The target is a bacterial VRR-NUC domain protein.

Target sequence: MITKPAPLESSIVKAILKYLNSLPECYAVKTYGDAKRAGTPDIDGCLKGRSLKLEVKRPEPYGTPLTKLQAETLERWRKAGAITGVVRSVQDVKELLQKEGVIEK

Starting antibody Fv, numbered sequentially along each chain: VH: EVQLVESGGSVVQPGRALRLSCAASGISLSSRYSYWVRQAPGKGLEWLGYIYGEGGYTYYADSVKGRFTISRDNSKNTLYLQMNSLRIEDTAVYYCAKDNPYSFLSGYNMDVWGQGTTVTVSS VL: QSVLTQPRSVSGSPGQSVTISCTGTSSDDDYYPAVSWYQQHPGKAPKFMIYDNSSRASGVPDRFSGSKSGNTASLIISGLQAEDEADYYCSSADKDNRVVFGGGTQLTVL

This is the structural model for those sequences.
């Protein structure tokens, strides 16, 4: 049917931060200075002692593609032990954290 | 066990419409990406579009945009492909597929596929 | 427009290794999202093998591996077995987040 407009990326980031900061043993912030270094993930945090690095995208057709630098940066963080992912909603974040075993389903 | 089962394929004349269904079991489709992919006889795989999330956000390949519509009935856990103005080149096996929840790079990848349903457009 | 180019066919003997390549167009913006690989036997639906360039799908033997360097992804199949004879497709997203499949590679095990 007709595609509904997706929320702006900033609205998705805000909703995700609200969710993350509601969790016990979690602190997360938006990464400021996006122009400092290409590929920097949008959300930086820590959950139960583990680093959390999330790239936020709008659902298609509104979202920008994952760039090479974004993907490389997430992969480097993942290899270092961080919880990483590309997320488009609070539900995506919940599923990621469940997969990582840091929250219950 | 997660299963996807397509149905609705048939033989139709050019210009006609057809609706395909993809019934899912073992997982809810409502929050995830679901895909339609086709394969013409003797040819490779061609992505047609996807639907994502509770809001039902859709995106289509240029080859079918405007003619095909993807929808989902969450109460029936069923994905649909409405095909209008069918052309001879739409003849193919049509597959539905679901996303891989373990992807960390958002690769738009398809971990479970249905068996396919055959659409033949012939005059 | 993004195109993923695969060789039409490759062959190998049982027990040997083969590599199937998947090369995107020359634009850097077209070459980085994640690549996945699918196996398809005749008359069957595709089977999910590799995602995110190098991650194996559940149940896929470790003799299947994936890598990516620059604009080229590779599926490496070691210890070839007769059952590996199939068509193999790579897939990724283009610069507009449309899904693209490569043209497919027919693997023959001699």
């Amino acid at each position: 049917m007709i595609t509904k407009p997706a929320p702006l990326e900033s609205s998705i980031v805000k909703a995700i931060l609200k969710y993350l900061n509601s969790l016990p043993e979690c602190y997360a912030v938006k990464t400021y200075g996006d122009a400092k270094r290409a590929g920097t993930p949008d959300i930086d945090g820590c959950l139960k002692g583990r680093s959390l690095k999330l790239e936020v995208k709008r659902p298609e057709p509104y979202g920008t593609p994952l760039t090479k630098l974004q993907a490389e940066t997430l992969e480097r963080w993942r290899k270092a032990g961080a919880i990483t992912g590309v997320v488009r909603s609070v539900q995506d974040v919940k599923e990621l954290l469940q997969k990582e075993g840091v929250i219950e389903k | 066990e997660v299963q996807l089962v397509e149905s609705g394929g048939s033989v139709v004349q050019p210009g006609r419409a057809l609706r395909l269904s993809c019934a899912a079991s073992g997982i809810s489709l409502s929050s995830r990406y679901s895909y339609w992919v086709r394969q013409a006889p003797g040819k490779g795989l061609e992505w047609l579009g996807y639907i994502y999330g509770e809001g039902g956000y859709t995106y289509y390949a240029d080859s079918v945009k405007g003619r095909f519509t993807i929808s989902r009935d969450n109460s029936k856990n069923t994905l649909y492909l409405q095909m209008n103005s069918l052309r001879i080149e739409d003849t193919a096996v049509y597959y539905c597929a679901k996303d891989n929840p373990y992807s960390f790079l958002s690769g738009y990848n398809m971990d479970v596929w249905g068996q396919g349903t055959t659409v033949t457009v012939s005059s | 427009q993004s195109v993923l180019t695969q060789p039409r066919s490759v062959s190998g003997s049982p027990g040997q290794s083969v590599t199937i390549s998947c090369t995107g167009t020359s634009s850097d913006d077209d070459y980085y999202p994640a690549v996945s690989w699918y196996q398809q036997h005749p008359g069957k639906a595709p089977k999910f093998m590799i995602y995110d360039n190098s991650s194996r799908a559940s149940g896929v033997p470790d003799r299947f591996s994936g890598s990516k360097s620059g604009n080229t992804a590779s599926l490496i199949i070691s210890g070839l077995q007769a059952e590996d004879e199939a068509d193999y497709y790579c897939s990724s997203a283009d610069k507009d987040n449309r899904v693209v499949f490569g043209g497919g590679t027919q693997l023959t095990v001699l």

Every structure and binding outcome here comes from prediction, and none has been measured.

## Trial 1: VL 32

What does VL Y32→S do in CDR-L1?

It is predicted to be strongly deleterious, so the starting design remains the reference. The tyrosine has no consistent target contact, yet the serine variant cannot be placed reliably on the target. The contacts do not explain the loss.

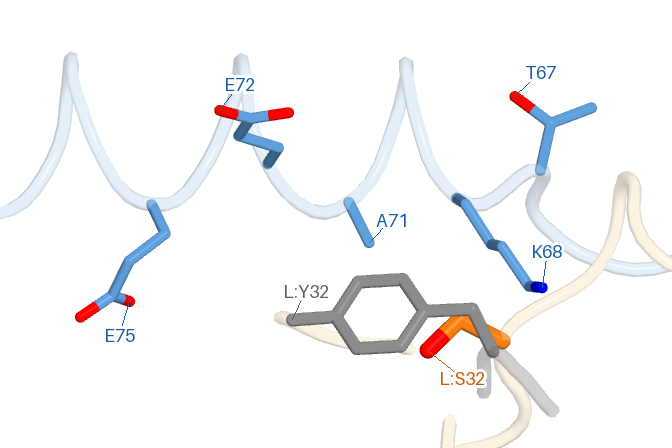
VL Y32→S is shown with the old side chain in gray, the new one in orange, and target residues including K68, A71 and E75 in blue. These views use one predicted model apiece and draw its polar contacts as dashes; the text counts only contacts that most of the models share.

## Trial 2: VH 57, 104, 105 and VL 28

How does the design fare with VH Y57→L, F104→L and L105→I, plus VL D28→F?

The modelled interaction gets much weaker, and the reference stands. Beforehand, VH Y57 rests on target A6 and P59, VH F104 on target E75 and R78, and VH L105 on target L66 and A71, while VL D28 has no regular partner. No dependable binding arrangement emerges afterward. Removing rings and changing branching may spoil the fit despite keeping hydrophobic side chains.

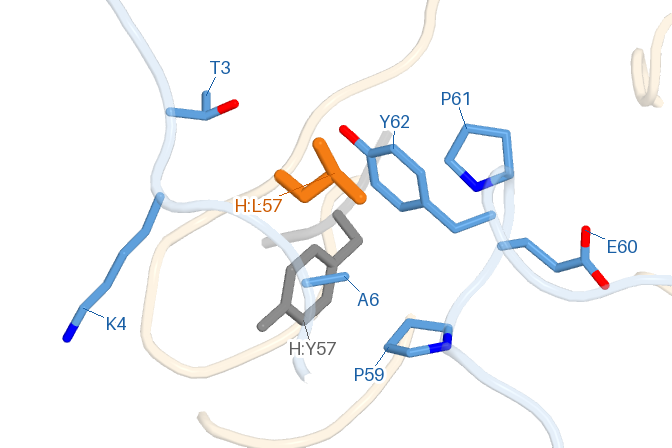
VH Y57→L appears beside target A6, P59 and Y62.

## Trial 3: VL 95

What follows from VL K95→H in CDR-L3?

The predicted effect is negative, and the lysine stays. It only grazes target P65, which hardly explains why a shorter, mostly uncharged histidine leaves the antibody's placement uncertain.

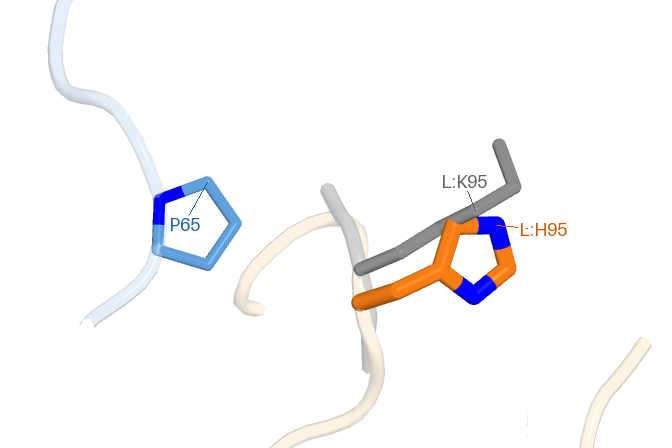
VL K95→H is drawn with target P65.

## Trial 4: VH 55

What happens when VH G55→E puts an acid in CDR-H2?

The mutation is predicted to be beneficial, and this variant becomes the reference. Neither residue contacts the target consistently, but VL Y32 now lies against target L66, and VL P33 against target K68 and A71. The benefit may therefore be indirect, through how the antibody sits.

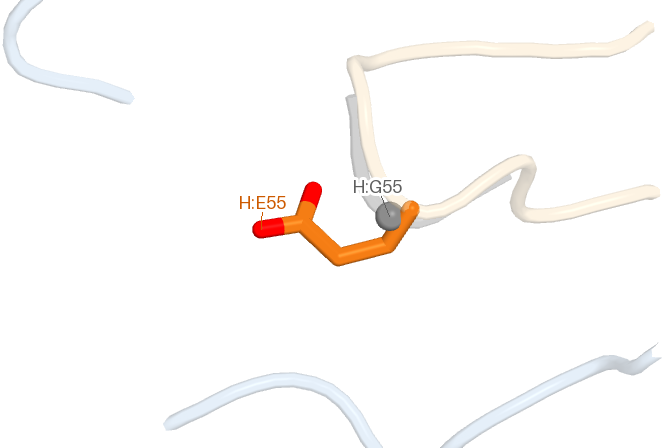
VH G55→E is shown with no target residue near enough to draw.

## Trial 5: VH 50, 57, 102 and 108

What comes of the tyrosine mutations VH Y50→W, Y57→R, Y102→F and Y108→W?

Together they are predicted to be highly damaging, and none is kept. In the reference, VH Y50 leans on target E60, VH Y57 covers target K4, A6, P59 and Y62, and VH Y102 meets target K99. VH Y108 hydrogen-bonds to target E60 and R88. The variant yields no trustworthy complex, perhaps because hydroxyls disappear and larger rings crowd target E60.

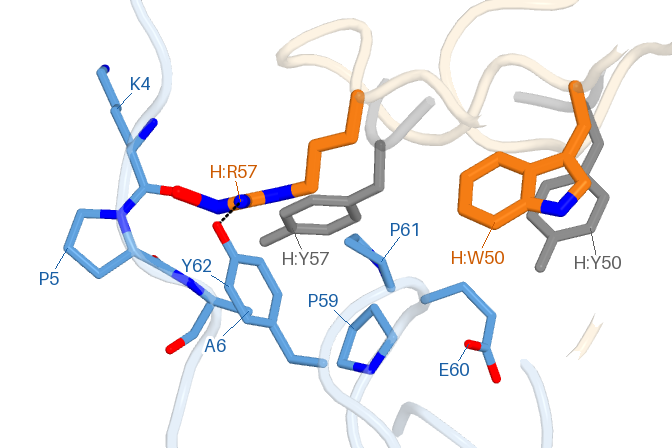
VH Y57→R and Y50→W appear with target A6, P59, E60 and Y62.

## Trial 6: VH 102, 104 and VL 93, 97

What if VH Y102→E and F104→W accompany VL A93→S and N97→G?

The predicted effect is strongly negative, leaving the reference unchanged. There, VH Y102 touches target K99, while VH F104 lies against target E75 and R78 and shares a backbone hydrogen bond with target V86. VL N97 meets target E60 and P65 and bonds to the target G63 backbone; VL A93 has no lasting contact. The variant's position is unresolved, and no single mutation can be blamed.

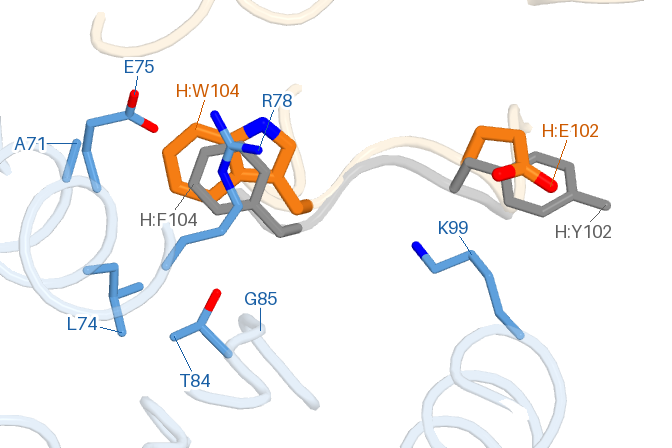
VH F104→W and Y102→E are shown near target E75, R78 and K99.

## Trial 7: VH 101

How does CDR-H3 respond to VH P101→S?

The modelled interaction becomes far weaker, so proline is retained. Its backbone hydrogen-bonds to target K99, whereas the serine variant has no convincing placement. Serine could offer the same backbone carbonyl, so that bond alone does not explain the result; the loop's preferred shape may change.

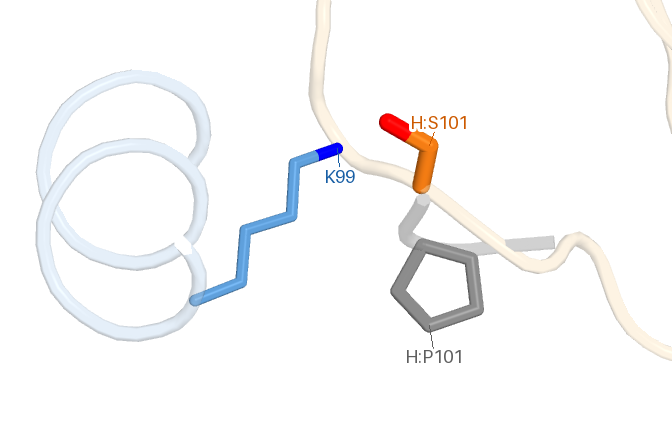
VH P101→S is shown near target K99, with the variant laid onto the earlier design's pose.

## Trial 8: VH 32, 104, 105 and VL 52

Where do VH R32→K, F104→Y and L105→P lead alongside VL D52→V?

The set is predicted to be severely deleterious and is dropped. In the reference, VH R32 forms a salt bridge with target E95, VH F104 meets target E75, R78 and V86, and VH L105 nestles against target L66, A71 and L74. VL D52 just brushes target E75. The variant cannot be positioned with confidence. Proline might distort CDR-H3, but its effect is not isolated.

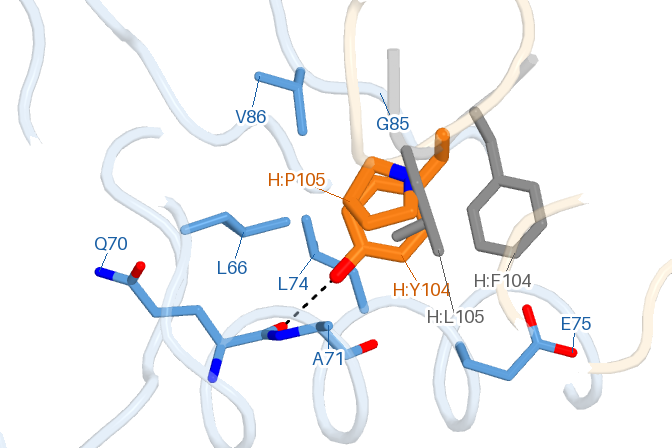
VH F104→Y and L105→P appear among target L66, A71, E75 and V86.

## Trial 9: VH 101 and VL 30, 55, 93

How does VH P101→G fare with VL D30→G, S55→N and A93→R?

The combination is predicted to be advantageous and becomes the reference. Unlike the alanine, VL R93 reaches target E60 to form a salt bridge, although it also approaches the positively charged target R88. VH G101 skims target E95, where proline had a backbone bond to target K99. VL positions 30 and 55 lack steady contacts before and after.

Elsewhere, VH R32 switches its salt bridge from target E95 to D92, and VH Y33 and Y52 gain packing against target E60. Hydrogen bonds from VH S31 to target E95 and VH Y33 to target R88 disappear. Closer engagement of target E60 plausibly helps, though credit belongs to the whole set.

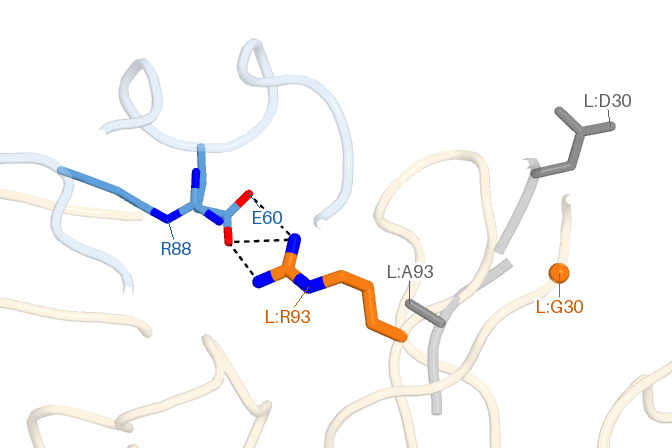
VL A93→R and D30→G are drawn with target E60 and R88.

## Trial 10: Arginine at VH 33

What does VH Y33→R do in CDR-H1?

It is predicted to be deleterious and is not adopted. A salt bridge to target E60 replaces the tyrosine's hydrogen bond and packing there. VH L105 gains contact with target A71, L74 and E75, but VH R32 loses its bridge to target D92 and VL N97 its bond to the target P61 backbone. With VL R93 already pairing with target E60, another positive charge may not repay the lost ring.

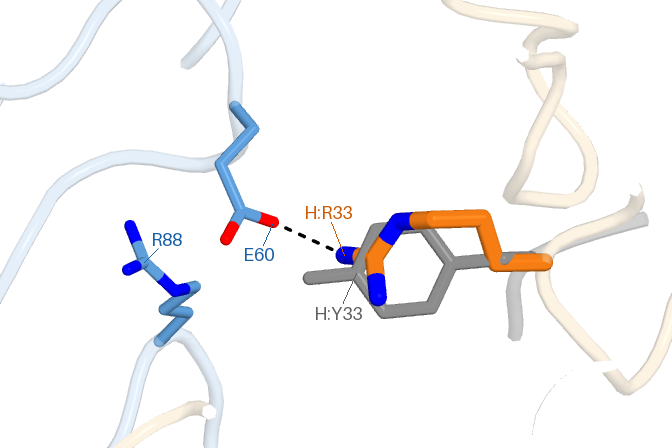
VH Y33→R is shown beside target E60 and R88.

## Trial 11: Glycine at VH 33

And what about VH Y33→G?

The modelled interaction weakens sharply, and the reference keeps its tyrosine. Glycine has neither the ring nor the hydroxyl that engage target E60, and no reliable complex emerges. In this setting, it probably leaves a gap that nothing compensates for.

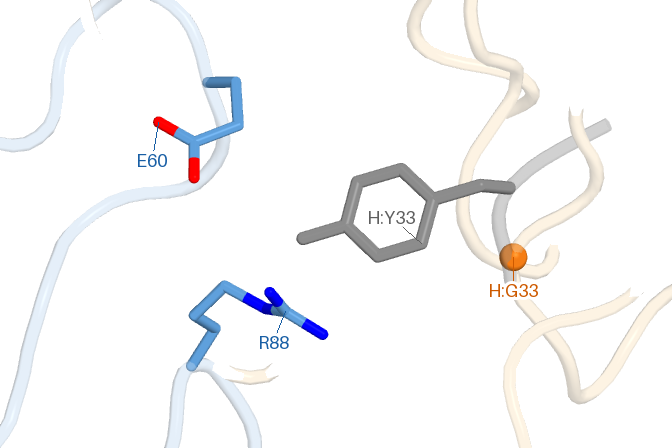
VH Y33→G appears with target E60 and R88.

## Trial 12: VH 33, 104 and VL 33, 93

What happens when VH Y33→G and F104→G join VL P33→F and R93→A?

The predicted effect is heavily negative, so the reference holds. VH G33 and VL A93 no longer engage target E60, and VL F33 loses the proline's contact with target L66. VH G104 merely grazes target V86, giving up a backbone bond there and packing against target E75, R78 and G85. The antibody shifts, bringing VH D99 near the like-charged target E60. Stripping separate patches together likely contributes to the loss.

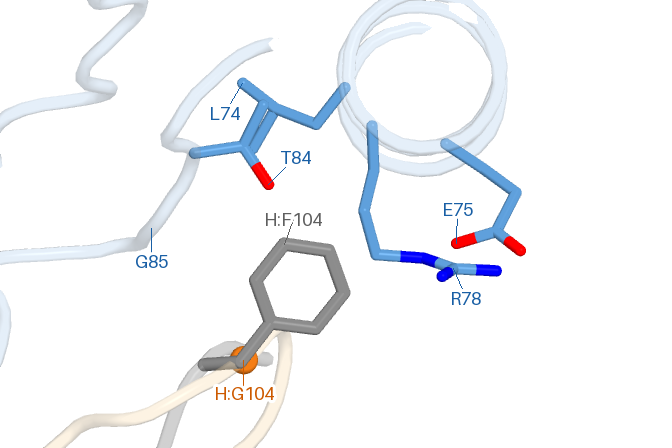
VH F104→G is drawn near target E75, R78 and G85.

## Trial 13: VH 29, 101 and VL 33, 93

What results from VH L29→F and G101→P with VL P33→F and R93→A?

These mutations are predicted to be very damaging and are discarded. VH position 29 has no steady contact either way, and VH position 101 trades a faint touch on target E95 for one on target K99. VL position 33 moves from target L66 to P65. Target E60 loses its salt bridge with VL R93 and its packing with VH Y33 and Y52, which may outweigh new contacts at target R88 and S89.

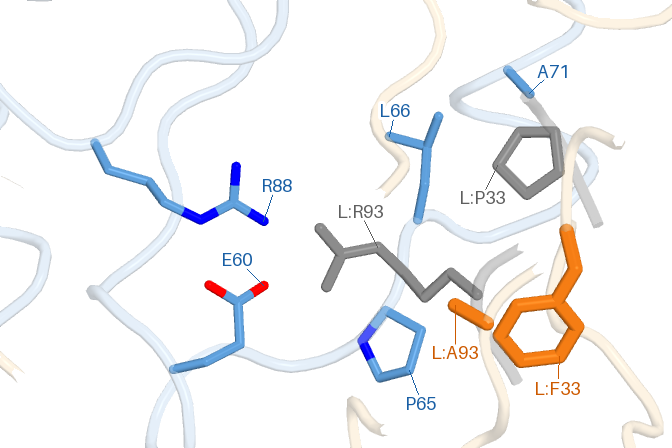
VL P33→F and R93→A appear with target E60, P65, L66 and R88.

## Trial 14: VH 50, 57, 104 and 106

How do VH Y50→W, Y57→I, F104→A and S106→V affect the complex?

The modelled interaction gets much weaker, and nothing carries forward. In the reference, VH Y50 meets target E60, VH Y57 covers target A6, P59 and Y62, and VH F104 rests on target E75, R78 and G85. VH S106 touches target V86 and hydrogen-bonds to target R88. The variant's placement is uncertain; lost aromatic surface and the missing serine hydroxyl are possible causes.

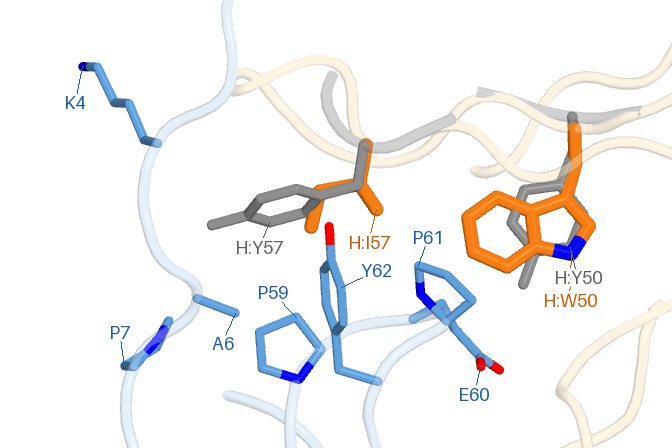
VH Y57→I and Y50→W are shown near target A6, P59 and E60, with the variant laid onto the earlier design's pose.

## Trial 15: VH 102

What does VH Y102→H do in CDR-H3?

It is predicted to be beneficial, giving a new reference. The tyrosine lies against target V86, V87, D92, E95 and L96 and hydrogen-bonds to the target, whereas histidine only brushes target K99. VH F104 also loses its backbone bond with target V86. Meanwhile, VH Y52 gains packing against target R88, and VH L105 against target A71 and E75. With so much lost, the contacts do not readily explain the gain.

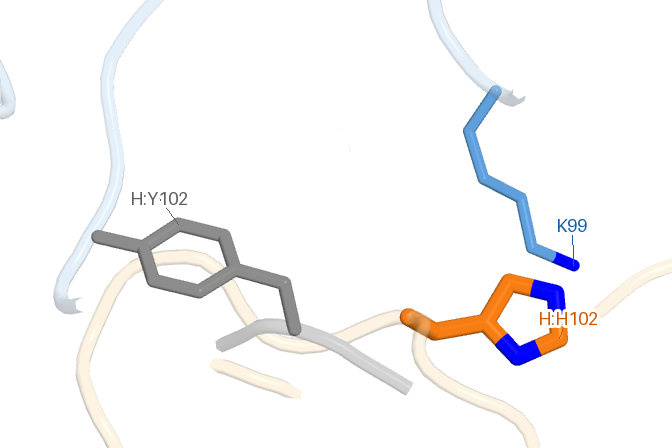
VH Y102→H is shown near target K99, with the old binder laid onto the new pose.

## Trial 16: VH 33, 102, 106 and VL 53

What comes of VH Y33→G, H102→Y and S106→D together with VL N53→D?

The predicted effect is positive, and the variant becomes the reference. VH D106 replaces serine's hydrogen bond to target R88 with a salt bridge and touches target L66 as well as V86, despite sitting near the acidic target E60. VH Y102 lies along target E95, L96 and K99, where histidine made little contact, and VH S103 gains a backbone bond with target V86. VH G33 gives up target E60, and VL D53 loses a slight touch on target E75.

The new charge pair may help offset the glycine, which is damaging alone in trial 11, but these mutations' contributions cannot be separated.

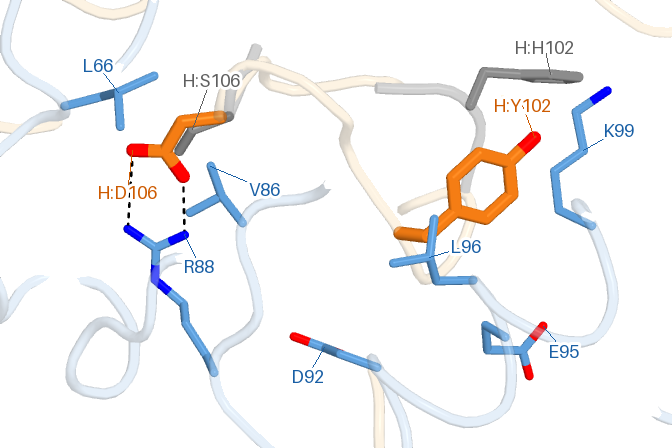
VH S106→D and H102→Y appear with target V86, R88, E95 and K99.

## The overall best

Which design comes out ahead?

The trial 16 design does, with a far stronger modelled interaction than the start. It carries VH Y33→G, G55→E, P101→G and S106→D, and VL D30→G, N53→D, S55→N and A93→R.

Final sequence: VH: EVQLVESGGSVVQPGRALRLSCAASGISLSSRGSYWVRQAPGKGLEWLGYIYGEEGYTYYADSVKGRFTISRDNSKNTLYLQMNSLRIEDTAVYYCAKDNGYSFLDGYNMDVWGQGTTVTVSS VL: QSVLTQPRSVSGSPGQSVTISCTGTSSDDGYYPAVSWYQQHPGKAPKFMIYDDSNRASGVPDRFSGSKSGNTASLIISGLQAEDEADYYCSSRDKDNRVVFGGGTQLTVL

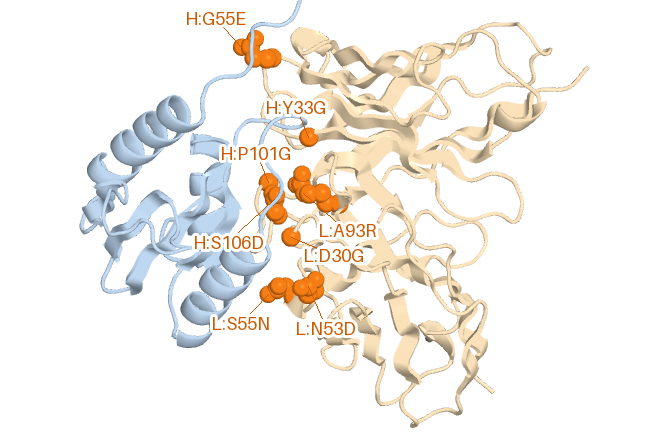
The whole final complex shows the target in pale blue, the binder in pale orange, and side chains that differ from the start as orange spheres.

What does this target want from a binder?

The predictions favor opposite charges facing target E60 and R88, supplied by VL R93 and VH D106, although each arrives with other mutations. Tyrosines at VH 50, 52 and 108 surround target E60, and VH Y57 covers the target's N-terminal loop and P59. The favored design also keeps VH R32 paired with target E95, aromatic VH F104 against target R78 and L96, and aliphatic VH L105 against target L66, A71 and E75. VH position 102 accepts tyrosine or histidine, depending on context.

The predictions disfavor every tested combination that replaces VH Y57, F104 or L105, or removes VL R93. They also count against VH Y33→R and P101→S and VL Y32→S and K95→H individually, so even residues with little contact can matter. VH Y33→G is disfavored alone and belongs to a predicted gain only alongside the other mutations of trial 16.